# Shaping a nanobody against a SnoaL-like polyketide cyclase

An asparagine on a helix of this SnoaL-like polyketide cyclase from Bacteroidota is touched by two separate loops of our starting nanobody (VHH). All structures and binding effects that follow are predicted by computer, not measured.

Target: MSNKRELDNLSPVEKVLHFWNNVWSPPYNLDLIDELMVEDFIITNSGKDIIGRDNFKAWVAGFLKTVTDSKLENLEIFESKDGTRVVSRWKFTGYHNGMFGITPNGKPIELTGTAIWEIRDNKLAHNWVERSAFEVYKQLI

Starting nanobody: QVQLVESGGGLVQAGGSLRLSCAASGFTYRPTNMAWYRQAPGKEREWVAAISVILGSTKYADSVKGRFTISRDNAKNTVYLQMNSLKPEDTAVYYCYVNAVREYWGQGTQVTVSA

Residues are numbered sequentially along each chain, not by an antibody scheme. That asparagine is target N21, met by the binder's CDR1 and CDR3. CDR1 also lies along the rest of the helix, CDR2 reaches the N-terminal region and the loop around target P27, and CDR3 meets a strand beginning at target K71. Every substitution is in the binder, and each variant is built on and compared with the current lead, initially the starting design.

## CDR2 and the N-terminal helices

Problem: What does I54L/L55F/N99Q do, changing neighbors in CDR2 and a residue in CDR3?

Solution: Predicted binding is stronger, and this variant becomes the current lead. Like isoleucine, binder L54 packs against target E6 and H18, but it trades N3 and L7 for L10 and L32. The larger F55 keeps leucine's contacts with target N3 and L32 and adds E6, L7 and E35. Q99 retains the hydrogen bond to target N21 and also reaches the L72 backbone. Broader packing and longer reach may both help, though we cannot divide the credit.

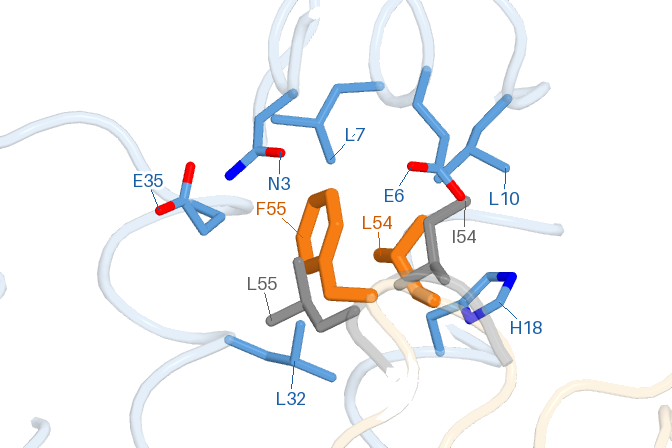
I54L and L55F near target E6, L7, H18 and L32, with old side chains gray, new ones orange and target residues blue. Here and below, any dashes link polar atoms that lie close in one sampled model; only those that persist from model to model count as bonds in the text.

Problem: What happens with L54S, a small polar residue in place of leucine?

Solution: Predicted affinity decreases sharply. Serine hydrogen-bonds to target H18 but gives up leucine's packing on E6, L10, H18 and L32, and binder F55 loses target E6. The new bond apparently cannot repay the lost nonpolar surface.

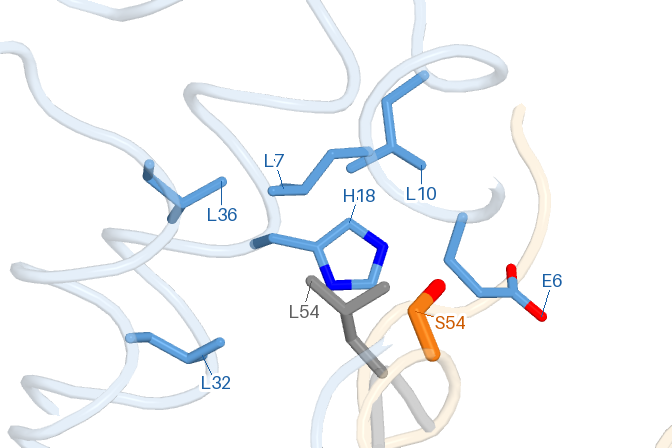
L54S among target E6, L10, H18 and L32.

## The central helix and its surroundings

Problem: How does T32N/S52T, spanning CDR1 and CDR2, fare?

Solution: It is predicted to bind far worse. In the current lead, binder T32 packs against target L17, H18 and N21 and hydrogen-bonds to N21 and, through its backbone, N22. Binder S52 also bonds to N22. The variant cannot be placed reliably, so its contacts are unknown.

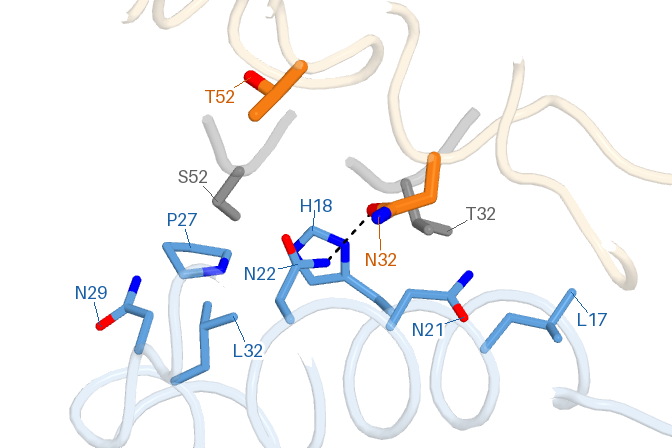
T32N and S52T near target H18, N21 and N22.

Problem: And T32N alone?

Solution: Predicted binding is again much weaker, with no dependable placement. This substitution is thus enough to do the damage without S52T. Asparagine can hydrogen-bond, but its amide probably fits poorly where threonine sets a hydroxyl and a methyl against the helix.

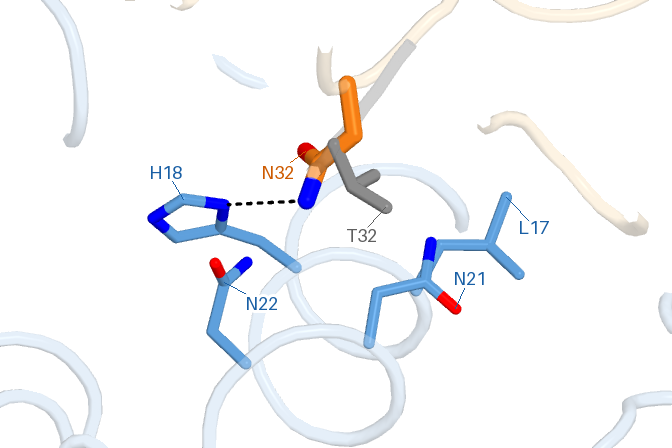
T32N beside target L17, H18, N21 and N22.

Problem: What follows from Y29F/R30Y/Y97H, in CDR1 and at the base of CDR3?

Solution: Predicted affinity falls steeply. Binder Y29 packed on target V13 and L17, whereas phenylalanine only grazes E14. Replacing R30 removes a salt bridge to target E14, and tyrosine finds no lasting partner. Position 97 just brushes target K71 either way. The CDR1 losses are the likelier cause, though neither is tested alone.

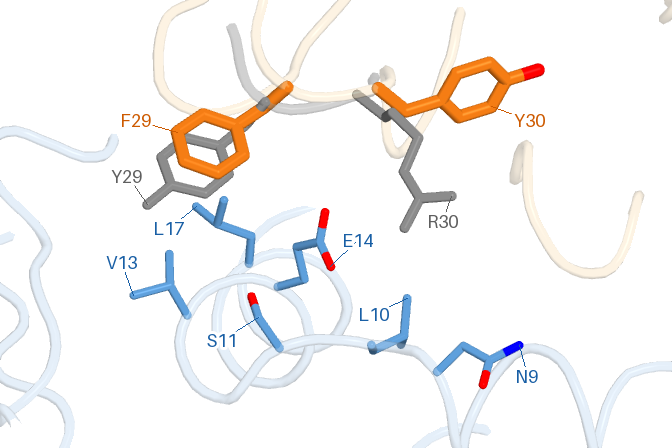
Y29F and R30Y near target V13, E14 and L17.

Problem: Suppose Y29I/T32F moves the aromatic ring along CDR1?

Solution: The variant is predicted to bind much more weakly, and its position on the target is uncertain. It replaces both the tyrosine resting on target V13 and L17 and the threonine bonded to N21. A ring may be too bulky at binder position 32, but the effects are not separated.

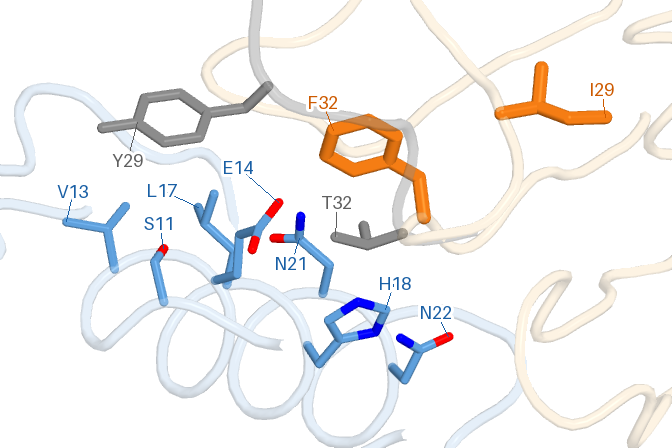
Y29I and T32F, overlaid on the earlier design's pose, near target V13, L17 and N21.

Problem: What about the aliphatic substitution T32L?

Solution: Predicted binding is far weaker. The nanobody shifts, and leucine keeps only the packing on target L17, without threonine's hydrogen bonds. Binder Y29 loses target L17 and binder N33 loses N21, although F55 gains H18. A larger side chain lacking the hydroxyl seems to unseat the loop.

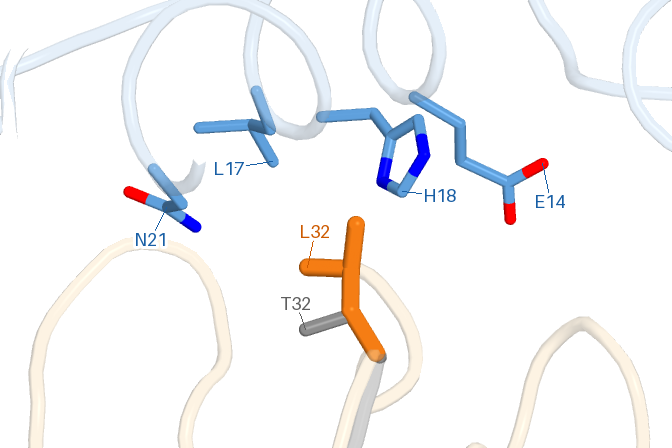
T32L near target L17, H18 and N21, with the old binder overlaid on the new pose.

Problem: Where does T32N/N33D/E103G leave us?

Solution: Predicted affinity decreases greatly, and no trustworthy pose emerges. In the current lead, binder N33 bonds to the backbone of target N21 and P26, and E103 pairs with target K71. Since T32N is so costly alone, we learn little about the other substitutions.

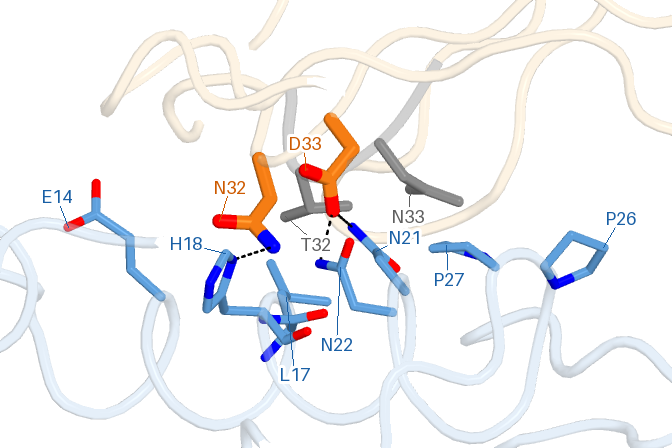
T32N and N33D near target N21, N22 and P26.

Problem: How does T32K/F55S, lengthening one side chain and shortening another, compare?

Solution: It is predicted to bind far worse, with no reliable placement. Lysine puts a long, charged chain where threonine fitted against the helix, while serine removes the ring covering target L7 and L32. Either could be responsible.

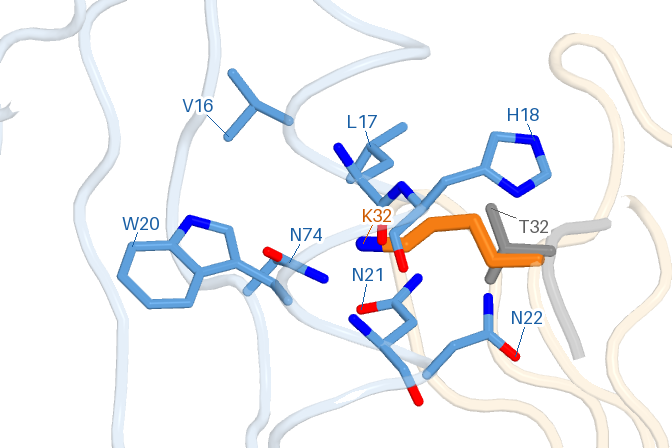
T32K, overlaid on the earlier design's pose, near target L17, H18 and N21.

## Along CDR2

Problem: What does S57K do by adding a positive charge?

Solution: Predicted affinity increases, making this the current lead. Serine hydrogen-bonded to target N29. Lysine instead packs along N29 and forms a salt bridge with target D31, so its length and charge both appear useful.

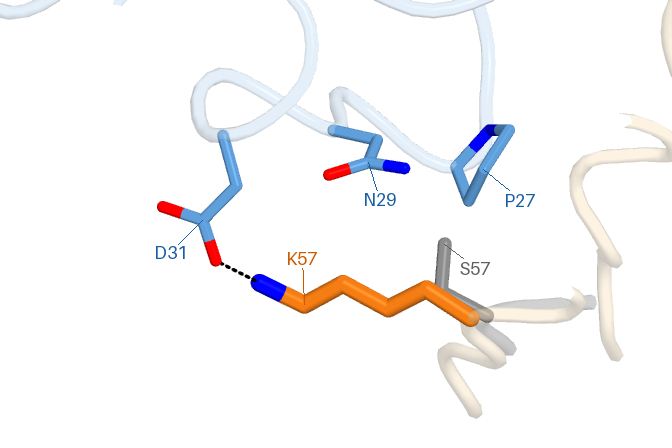
S57K beside target N29 and D31.

Problem: What comes of L54T, which puts a hydroxyl on a branched side chain?

Solution: Predicted binding is much weaker. Threonine still packs on target E6, but loses L32 and swaps packing on H18 for a hydrogen bond. Binder S52 loses its bond to target N29, and F55 its contact with E6. As with serine, bonding to H18 seems a poor exchange for leucine's reach.

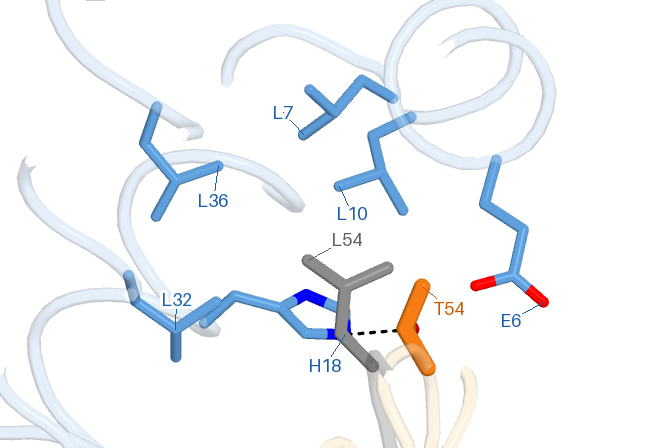
L54T among target E6, H18 and L32.

Problem: How does F55I/V101S, in CDR2 and CDR3, turn out?

Solution: The variant is predicted to bind much more weakly. Isoleucine packs only on target S2, leaving phenylalanine's whole patch. Binder V101 packed on target L17 and I77 and bonded through its backbone to N74, but serine merely skims them. Lost hydrophobic contact at either site could explain the drop.

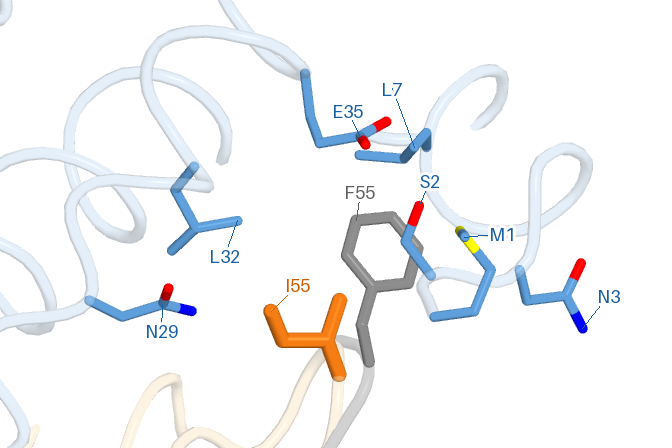
F55I near target S2, N3, L7 and L32.

## CDR3 and the target strand

Problem: What is the effect of A100S/E103Q, which adds a hydroxyl and removes a charge?

Solution: It is predicted to bind more tightly and becomes the current lead. Binder S100 keeps alanine's backbone bond to target N21. Q103 gives up the salt bridge to target K71, but packs on E73 and bonds to it through its own backbone. Binder V101 gains packing and a backbone-to-backbone bond with target N74, while Q99 moves its bond from N21 to S25. A neutral residue may sit more easily beside acidic E73, though neither substitution is isolated.

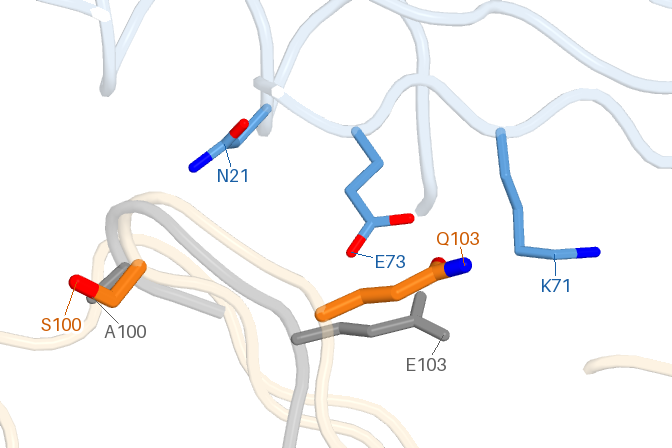
A100S and E103Q near target N21, K71 and E73.

Problem: What if we try F55L/S100V, which restores the starting leucine at 55?

Solution: Predicted affinity drops sharply. Leucine keeps target N3, L32 and E35 and adds D31, but loses E6 and L7. Valine preserves the backbone bond to target N21, yet binder V101 loses its backbone pairing with N74 and Q99 returns from S25 to N21. Both loops change, so the cause is unresolved.

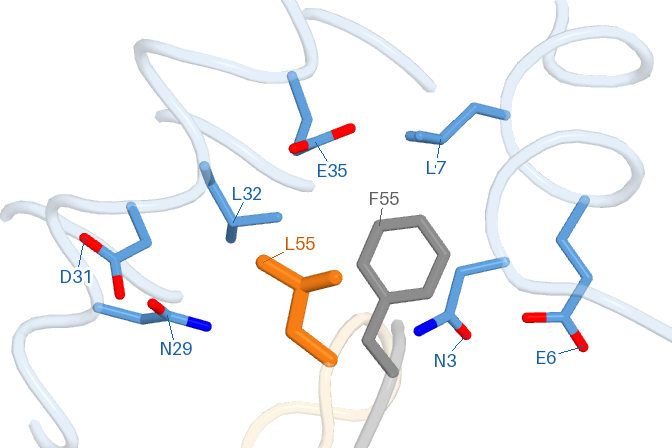
F55L near target E6, L7, L32 and E35.

Problem: How does Q99K, an amine in place of an amide, perform?

Solution: It is predicted to bind far worse. Lysine still packs on target N21 and bonds to the L72 backbone, but loses S25. Binder N33 also loses its hold on target N21 and P26, despite new contacts from R30 to N9 and E14. The charged side chain probably disturbs the polar network around N21.

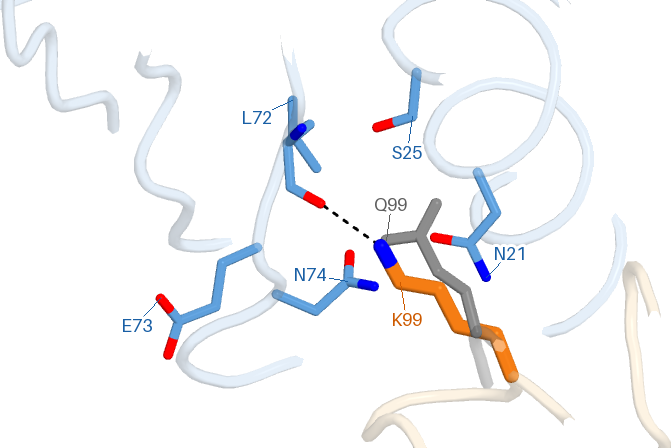
Q99K among target N21, S25 and L72.

## Around H18, N21 and N22

Problem: What happens when T32S/I51V trims a carbon from each side chain?

Solution: Predicted binding is much weaker. Serine keeps the hydrogen bonds to target N21 and N22 but loses packing on L17. Binder position 51 hardly meets the target in either form. Some contacts appear at target N22 and Y28, but the salt bridges to E14 and D31 vanish. Threonine's methyl may help seat the binder, though I51V could contribute to the drop.

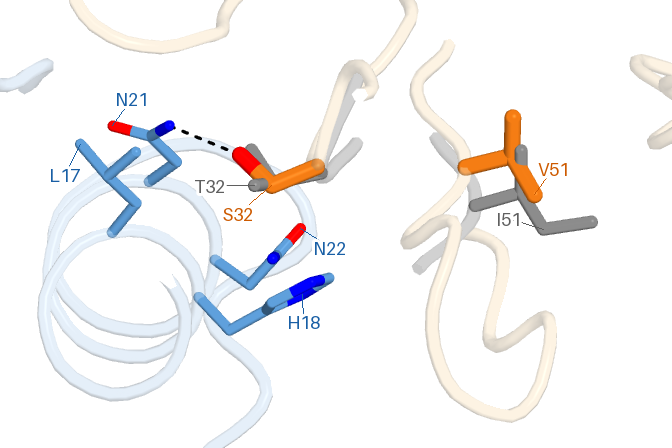
T32S and I51V near target L17, H18, N21 and N22.

Problem: What do we get from V53D/L54V/R102F, across CDR2 and CDR3?

Solution: Predicted affinity decreases markedly. Aspartate bonds to target H18, where valine made little contact. V54 keeps H18 and gains L7, but loses E6 and L32. Binder R102 had a salt bridge to target E73 and a bond to the N74 backbone, whereas phenylalanine only brushes the strand. CDR1 loses contacts too, and no single substitution can be blamed.

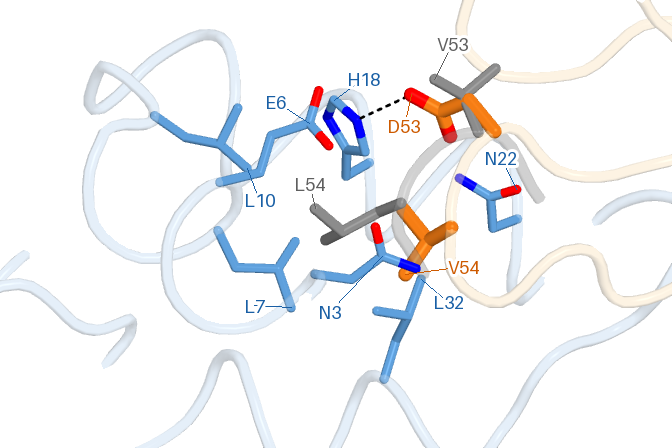
V53D and L54V near target E6, L7, H18 and L32.

Problem: What does removing a side chain with N33G do?

Solution: The variant is predicted to bind far more weakly. Binder N33 packed on target N21 and N22 and bonded to the backbone of N21 and P26, while glycine scarcely reaches N22. Binder Q99 also loses target S25, suggesting that the amides at 33 and 99 support each other.

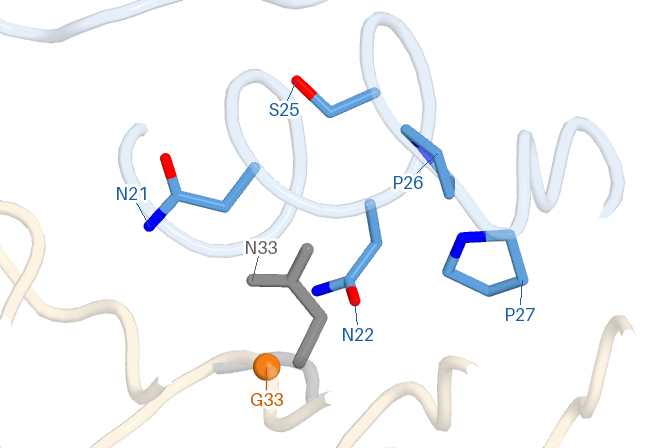
N33G beside target N21, N22 and P26.

## The whole interface

The best design carries I54L/L55F/S57K/N99Q/A100S/E103Q. It is predicted to bind far better than the starting nanobody, and its interface is modelled with confidence.

Final nanobody: QVQLVESGGGLVQAGGSLRLSCAASGFTYRPTNMAWYRQAPGKEREWVAAISVLFGKTKYADSVKGRFTISRDNAKNTVYLQMNSLKPEDTAVYYCYVQSVRQYWGQGTQVTVSA

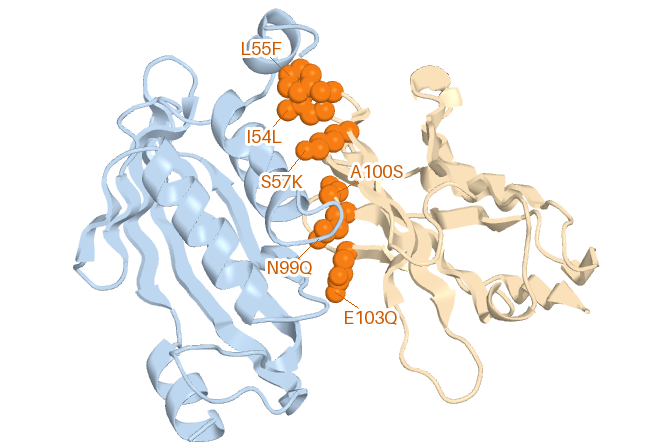
The final complex, with the target pale blue, the binder pale orange and side chains that differ from the start as orange spheres.

What does this target want? Around its N21, the predictions favor compact, neutral, polar binder residues: threonine at 32, offering both hydroxyl and methyl, asparagine at 33 and glutamine at 99. Every variant replacing T32 has much weaker predicted binding, as do those with glycine at 33 or lysine at 99.

Against the target's N-terminal helices, the predictions favor hydrophobic bulk, with leucine at binder position 54 and phenylalanine at 55. Avoid trading the leucine's packing for a hydrogen bond to target H18. At the edge, they favor lysine at 57, within reach of target D31.

Other preferences are less certain because they rest on combined substitutions. Binder Y29 and V101 cover target L17, R30 and R102 pair with target E14 and E73, and S100 with a neutral Q103 accompanies backbone pairing along the target strand. The predictions favor keeping that packing and those charge pairs intact.